# Nanobody design against an Abiotrophia DUF1934 protein

The target was a DUF1934 domain-containing protein from Abiotrophia, and the sequence used may represent just one domain of it.

Target sequence: MRRVSIDLQVEQQIIYPDSQQVERYDHKTQAVLLELESFTKLTYQNLNQEPVEVKWLPQADGSTQIQVSQAQGILLFVPNQETTTSYQTPQGSWTLSVHTQHLHWHFEPADQPGKTRYALTIDYQLKNDQELLGNYRFRLIYVA

The site consisted mostly of β-strands, with adjoining loops. It combined aromatic and aliphatic side chains, including Tyr87, Trp94, Leu96 and Leu133, with acidic ones such as Asp18, Glu23, Glu50 and Glu131.

Starting nanobody (VHH): EVQLVESGGGLVQAGGSLRLSCVASGIITSKTIMAWYRQPPGNERDWVATIFKEKIEYADSVKGRFTVSRDNAKNTLYLQMNSLEPEDTATYYCWDLLRFIWGQGTLVTVSS

Modelled complex:
Amino acid sequence: MRRVSIDLQVEQQIIYPDSQQVERYDHKTQAVLLELESFTKLTYQNLNQEPVEVKWLPQADGSTQIQVSQAQGILLFVPNQETTTSYQTPQGSWTLSVHTQHLHWHFEPADQPGKTRYALTIDYQLKNDQELLGNYRFRLIYVA
Amino acid sequence: EVQLVESGGGLVQAGGSLRLSCVASGIITSKTIMAWYRQPPGNERDWVATIFKEKIEYADSVKGRFTVSRDNAKNTLYLQMNSLEPEDTATYYCWDLLRFIWGQGTLVTVSS
Repeated sequence: MRRVSIDLQVEQQIIYPDSQQVERYDHKTQAVLLELESFTKLTYQNLNQEPVEVKWLPQADGSTQIQVSQAQGILLFVPNQETTTSYQTPQGSWTLSVHTQHLHWHFEPADQPGKTRYALTIDYQLKNDQELLGNYRFRLIYVA
Repeated sequence: EVQLVESGGGLVQAGGSLRLSCVASGIITSKTIMAWYRQPPGNERDWVATIFKEKIEYADSVKGRFTVSRDNAKNTLYLQMNSLEPEDTATYYCWDLLRFIWGQGTLVTVSS
């Protein structure tokens, strides 16, 4: 088990289907990394100072799923599959489909001795009733 | 960096009206899921309304008094608030699902 505070680079890219315009978001923040035998978890604050939780979920078949949790919803990324997310309101819930196109977990020796540079990249689509809402790239980069 | 900026808050008498604006520095389309939330003093953030495509949902406490609209050409979401009550006093936030961001909020104070 390891619990450490790390510097986190968070990157998001959105490509809109109608205009093909690209939006990019970058920010650096402090995150808490928790490494357990069964899973890894990263917790940080977004630009609005609200918590975001990222979990690496190893599966029995050797694959890894990524779960990203925020107050308004949970995104589950399963390589090359669609999953469903729901947003809760007092009057009901909204359902979106998350199609994970690419999920890549990369690590290499860092410049700091004895440390590793990690980069998580997720390419995915959000859909409602088969209608494409956007194409996304989500990246996390840190040294630990 | 894309931001949401709320404006239009202020002090208003009970029974009065205000129109809030939320300007996005990025593109808003009919496919964008946008919402208004509010945080009363000393309380948690409460859902007010959500807009997606032509569908708008409202919290029961504001239904019939509040109207959401958007102007995609201006990247702006609006909240028209009528028949305001002291219980509507809160900081009002807009939220963009696709970007996972909140605005900084605008304070609405409704006096008796």

All structures and binding outcomes here were computer predictions, and none came from an assay. Numbering runs sequentially along each chain and follows no antibody scheme. Every substitution was in the binder. Each variant was built on and compared with the reference, the best design up to that point, initially the starting nanobody.

## CDR contacts around target Glu131 and Leu133

Lys31His + Phe52Lys + Trp95Arg was predicted to be deleterious and was dropped. In the reference, CDR1 Lys31 formed salt bridges with target Asp18 and Glu131, CDR2 Phe52 lay against target Trp94, Asn128 and Leu133, and CDR3 Trp95 met target Gln72 and Tyr87. The variant could not be placed reliably. Weakening a charge pair while replacing aromatic rings with cations plausibly hurt, but the individual effects were unresolved.

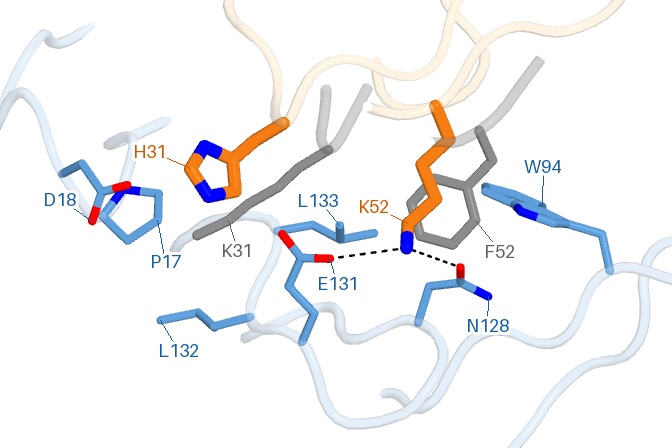
Lys31His and Phe52Lys near target Asp18, Trp94, Glu131 and Leu133, with old side chains gray, new ones orange and target residues blue. Each close-up shows one of several predicted models, with close polar atoms joined by dashes; the description keeps to bonds found in a majority of the models.

For Lys31Arg + Leu98Phe + Phe100His, the predicted effect was negative, so the starting design remained the reference. In CDR3, Leu98 had rested on target Leu133 and Tyr136, and Phe100 on target Leu75. Arginine preserved the charge at 31, while phenylalanine added bulk at 98 and histidine added polarity at 100. No dependable binding mode emerged to show which change mattered.

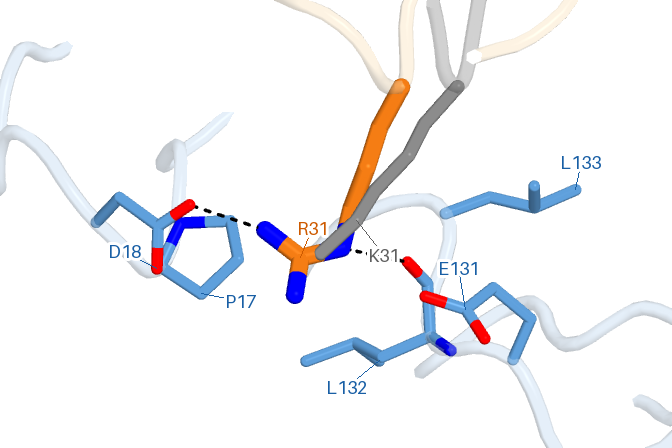
Lys31Arg beside target Asp18, Glu131 and Leu133.

## CDR2 and the surface around target Trp94

Glu57Leu was predicted to be strongly beneficial and became the reference. The CDR2 glutamate had touched and hydrogen-bonded to target Trp94. Leucine gave up that bond but covered target Gln91 and Gly92 as well as Trp94. Binder Tyr37, in the framework, and Thr50, in CDR2, also gained hydrogen bonds to target Tyr87. A nonpolar side chain probably suited the tryptophan ring better than a carboxylate, which is costly to strip of water.

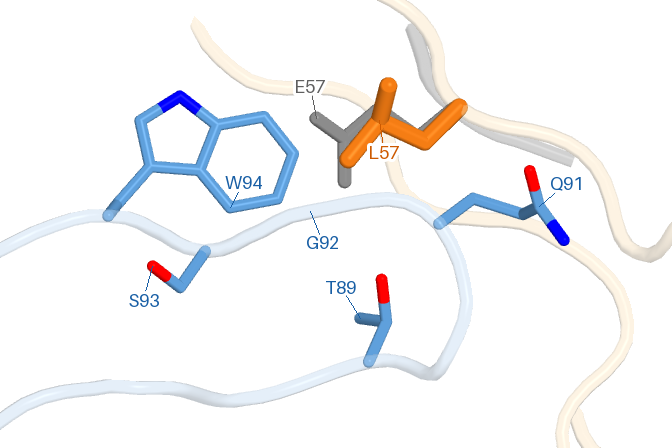
Glu57Leu alongside target Gln91, Gly92 and Trp94.

Phe52Leu + Leu97Val had a negative predicted effect and was not kept. Leu52 reached the same target residues as phenylalanine. In CDR3, Val97 maintained contact with target Tyr87 and added packing and a backbone hydrogen bond with target Gln72. However, binder Tyr37 lost its bond to Tyr87, and binder Trp95 left Gln72. The smaller side chains may have filled the interface less well.

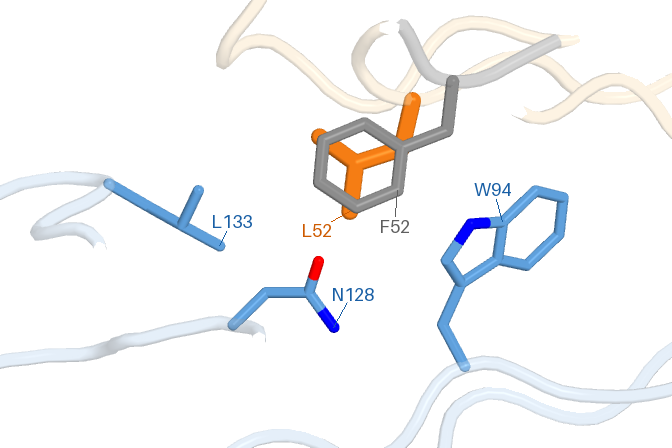
Phe52Leu with target Trp94, Asn128 and Leu133.

Thr50Gln + Leu57Asn was predicted to be strongly deleterious and was discarded. Thr50 had hydrogen-bonded to target Tyr87 while fitting against both that ring and target Trp94, which Leu57 also covered. The variant's position on the target was uncertain. A longer side chain at 50 may have crowded the rings, and an amide at 57 may have undone the benefit of leucine.

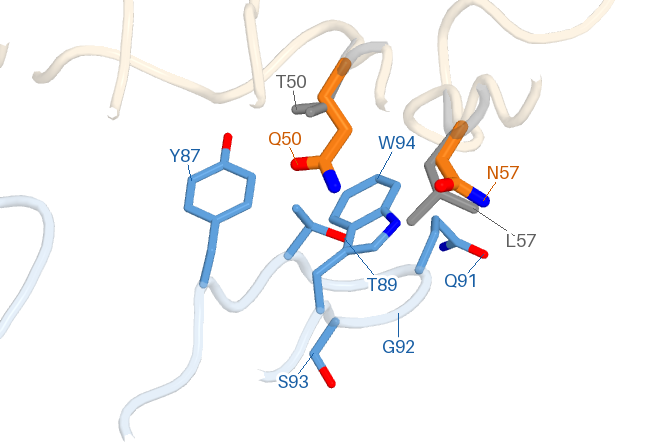
Thr50Gln and Leu57Asn overlaid on the reference pose, near target Tyr87, Gln91, Gly92 and Trp94.

The predicted effect of Ile33Tyr + Arg99Val + Phe100Thr was strongly negative, and the reference stood. The nanobody shifted on the target. CDR1 position 33 moved from target Tyr87 and Leu96 to Thr89, Pro90, Gln91 and Trp94. In CDR3, Val99 touched target Ile14 and Tyr25 but lacked arginine's salt bridge to Glu23 and hydrogen bond to Tyr16. Thr100 bonded to target Asn48 and Gln72, where phenylalanine had made little contact. These gains apparently did not offset the lost polar links, which included binder Tyr37 to target Tyr87.

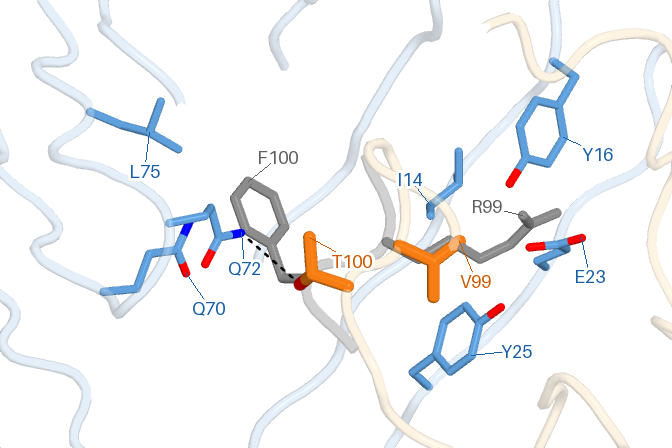
Arg99Val and Phe100Thr with target Ile14, Tyr16, Glu23, Tyr25 and Gln72.

Ile33Leu + Lys55Arg was predicted to be beneficial, and both substitutions were carried forward. Position 33 stayed on target Tyr87 and exchanged Leu96 for Trp94. In CDR2, Arg55 lay on target Trp94 as lysine had, and added a hydrogen bond to the backbone of target Ser93. Binder Tyr37 also gained a bond to target Gln72. Arginine's flat guanidinium can cover a ring while donating hydrogen bonds, which may have helped, although neither substitution was tested alone.

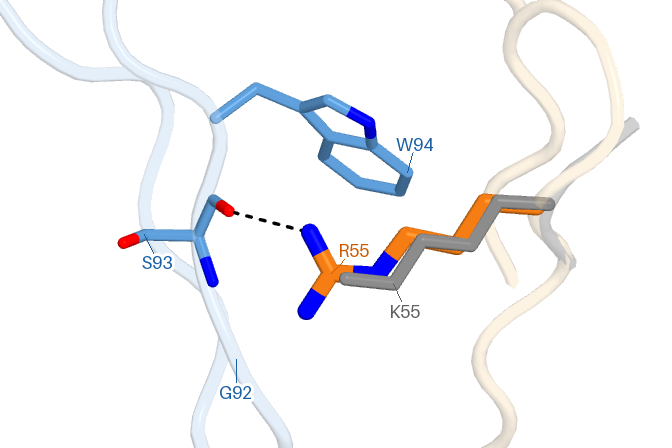
Lys55Arg next to target Gly92, Ser93 and Trp94.

With Arg55Ile + Ile101Asn, the predicted effect was negative, and the pair was set aside. Ile55 still touched target Trp94, but its hydrocarbon side chain could not bond to the Ser93 backbone. CDR3 position 101 only grazed target Asn48 in either form. The missing bond was a likely contributor, though binder Leu98 also slipped from target Leu133 toward Tyr136.

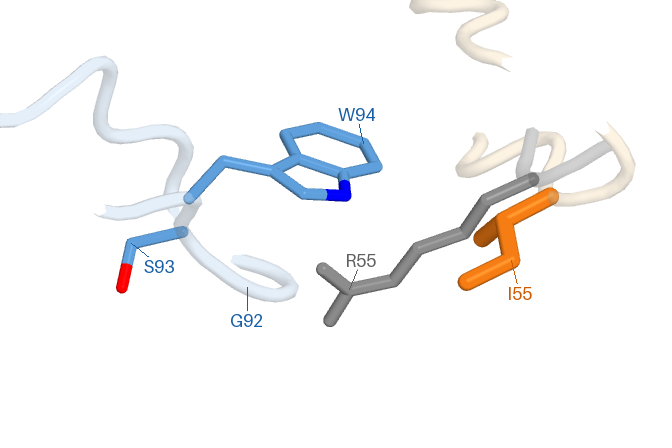
Arg55Ile next to target Gly92, Ser93 and Trp94.

Arg55Lys + Leu57Arg + Leu97Ser was rejected, being predicted to be strongly deleterious. It removed the arginine that had bonded to target Ser93, put a charge where leucine had covered target Gly92 and Trp94, and shortened a side chain lying loosely near target Tyr87 and Leu96. No trustworthy complex was obtained. Lys55 had been tolerated earlier, which cast more suspicion on the other substitutions.

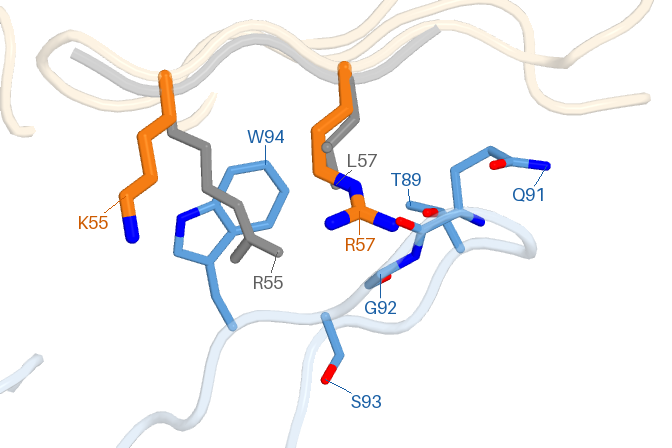
Leu57Arg and Arg55Lys superimposed on the reference pose, beside target Gln91, Gly92, Ser93 and Trp94.

## The acidic residues and the aromatic patch

Lys31Asn + Arg99Lys had a strongly negative predicted effect and was not adopted. Asn31 hydrogen-bonded to target Glu131 and touched Leu133, but being uncharged it could not retain the salt bridges to Asp18 and Glu131. Lys99 preserved arginine's polar links to target Tyr16 and Glu23, while its packing moved to Ile14 and Tyr25. Binder Tyr37 and Thr50 both lost their bonds to target Tyr87, suggesting a disturbance well beyond the substituted positions.

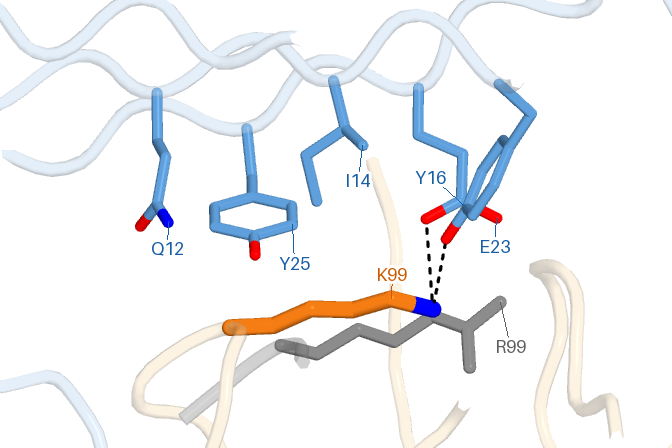
Arg99Lys among target Ile14, Tyr16, Glu23 and Tyr25.

Phe52Gly on its own was predicted to be deleterious, so phenylalanine stayed. The ring had spanned target Trp94, Asn128 and Leu133, whereas glycine merely brushed Trp94. Neighbouring binder Lys53 also lost its hydrogen bond to Asn128. Removing the side chain presumably left this largely nonpolar patch uncovered.

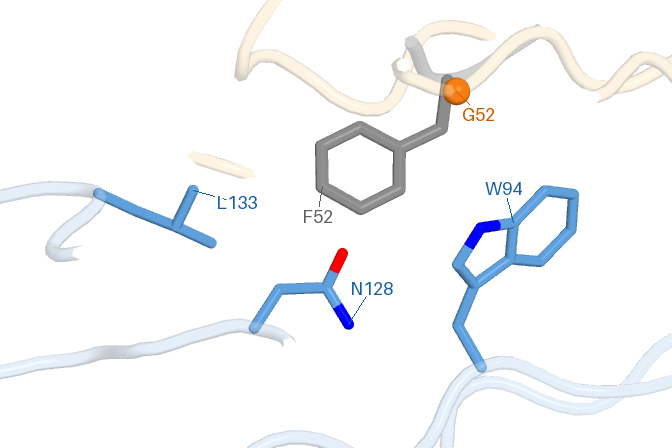
Phe52Gly facing target Trp94, Asn128 and Leu133.

For Ser30Asp + Leu33Phe + Phe52Leu, the predicted effect was negative, and the reference was retained. CDR1 position 30 made no lasting target contact before or after. Phe33 added target Leu96 to Tyr87 and Trp94, and Leu52 kept phenylalanine's partners. Binder Leu98, however, lost its packing on target Tyr16 and its backbone bond to Tyr136. The contacts at the substituted positions did not explain the decline.

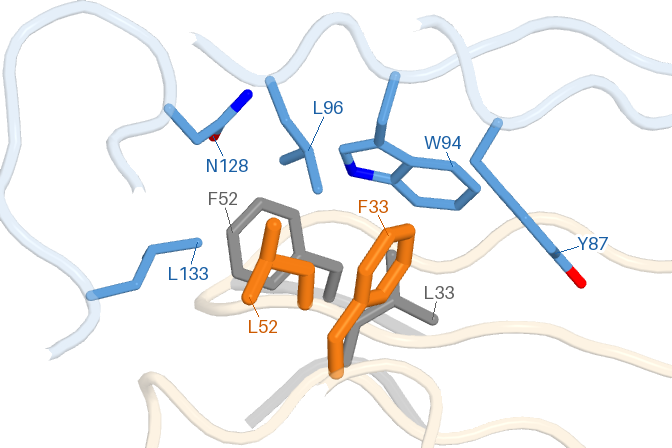
Phe52Leu and Leu33Phe with target Tyr87, Trp94, Leu96, Asn128 and Leu133.

Ala35His + Tyr58Trp + Trp95Leu was predicted to be strongly deleterious and went no further. Positions 35 in CDR1 and 58 in CDR2 had only marginal target contacts in either form. Leu95 scarcely reached target Gln72, against which tryptophan had packed. Binder Tyr37 lost its bonds to target Gln72 and Tyr87, and binder Thr50 its bond to Tyr87. Enlarging position 35 or shrinking position 95 may have disrupted this network.

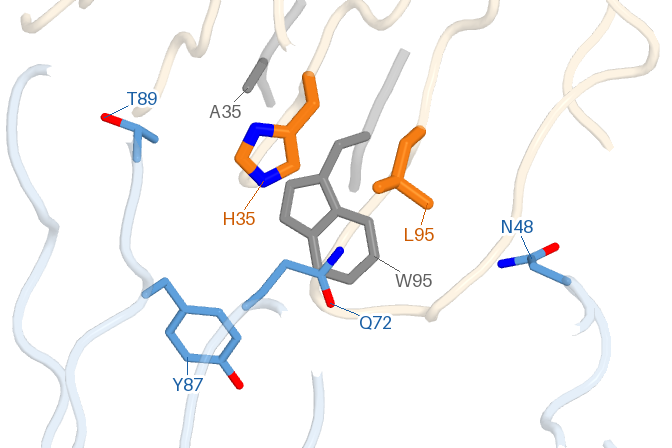
Trp95Leu and Ala35His near target Gln72, Tyr87 and Thr89.

Leu33Phe + Phe52Leu + Phe100Gln was predicted to be neutral and did not replace the reference. Phe33 again added target Leu96, and Leu52 again kept its partners. Position 100 traded packing on target Gln70 for a backbone hydrogen bond with target Asn48, while framework Trp102 lost its own backbone bond to Asn48. The same changes at 33 and 52 had fared worse alongside Ser30Asp. Either Gln100 helped or Asp30 had hurt, and both were possible.

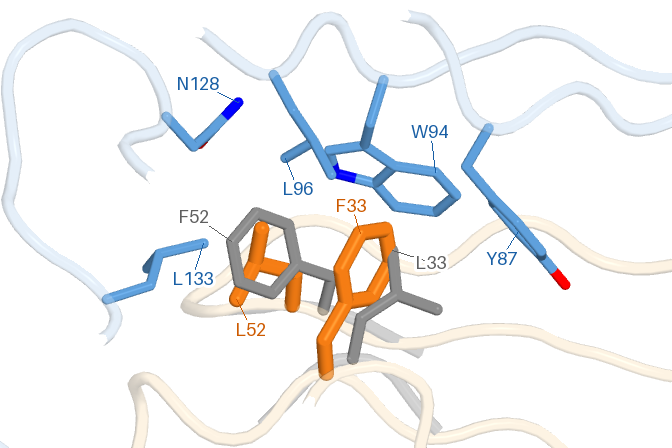
Phe52Leu and Leu33Phe against target Tyr87, Trp94, Leu96, Asn128 and Leu133.

## CDR3 and the target strands

The single substitution Leu98Glu had a strongly negative predicted effect and was abandoned. Leucine had sat against target Tyr16 and Leu133, with a backbone hydrogen bond to Tyr136. With glutamate, the complex could not be modelled with confidence. A carboxylate was probably too costly to bury among these hydrophobic side chains.

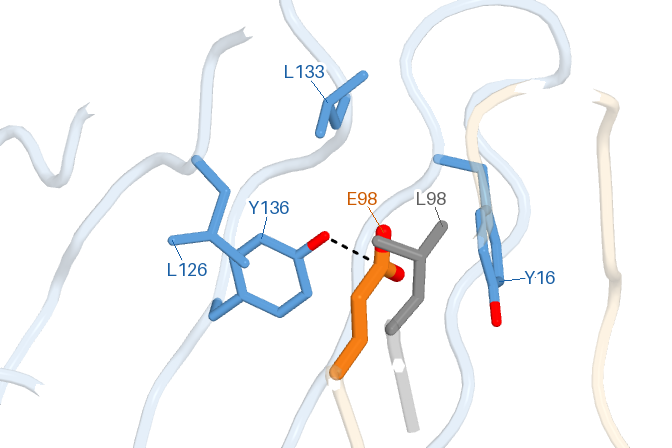
Leu98Glu amid target Tyr16, Leu126, Leu133 and Tyr136.

Thr32Ser + Leu97Tyr + Phe100Gln was predicted to be beneficial and became the reference. CDR1 position 32 made no stable target contact in either form. Tyr97 packed against target Tyr87 and Leu96, which leucine had only skimmed, while binder Leu33 lost contact with target Trp94. Gln100 again exchanged packing on target Gln70 for a backbone bond with Asn48. Better filling by the tyrosine ring was a plausible explanation, but its contribution was not isolated.

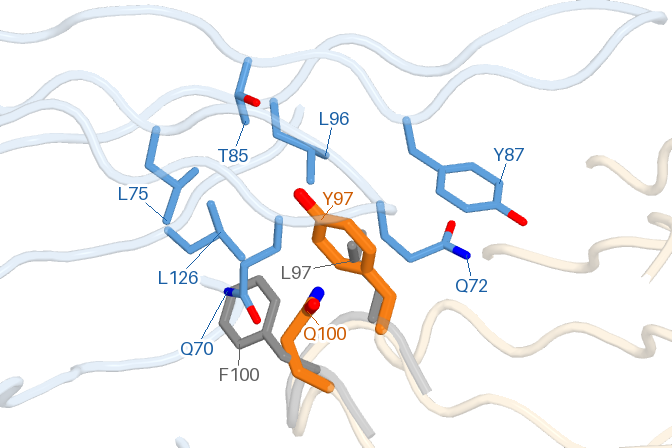
Phe100Gln and Leu97Tyr with target Gln70, Gln72, Tyr87 and Leu96.

## The resulting complex

The best design overall carried Thr32Ser + Ile33Leu + Lys55Arg + Glu57Leu + Leu97Tyr + Phe100Gln. It was predicted to be a large improvement on the start, and its interface was modelled with confidence.

Final sequence: EVQLVESGGGLVQAGGSLRLSCVASGIITSKSLMAWYRQPPGNERDWVATIFKERILYADSVKGRFTVSRDNAKNTLYLQMNSLEPEDTATYYCWDYLRQIWGQGTLVTVSS

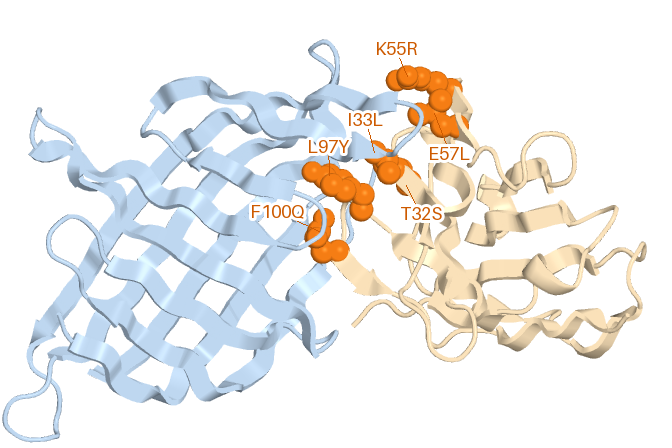
The whole final complex, with the target pale blue, the binder pale orange and side chains that differ from the start shown as orange spheres.

## What the predictions favored

Single substitutions gave the clearest evidence. They favored leucine over glutamate at binder 57, beside target Trp94, and at binder 98, against target Tyr16 and Leu133. Binder 52 needed a substantial hydrophobic side chain across target Trp94 and Leu133. Phenylalanine was retained there, and leucine was tolerated in one combination.

Combined substitutions gave more tentative support to Leu33 and Tyr97 on target Tyr87, Arg55 on target Trp94 and the Ser93 backbone, and Gln100 near target Asn48. The favored design also kept Lys31 paired with target Asp18 and Glu131, Lys53 with Glu131, and Arg99 with Glu23. Binder Tyr37 and Thr50 hydrogen-bonded to target Tyr87, and Trp95 met target Gln72. Framework Trp47 covered target Thr89 to Gln91, while Trp102 met target Asn48 and Glu50, though neither tryptophan was varied.

The predictions argued against charge at 57 or 98, removing the side chain at 52, and combinations that gave up the salt bridges at 31 or 99 or the hydrogen bonds to target Tyr87. Overall, they favored hydrophobic cover over the target's aromatic and leucine side chains, with basic residues facing its acidic ones.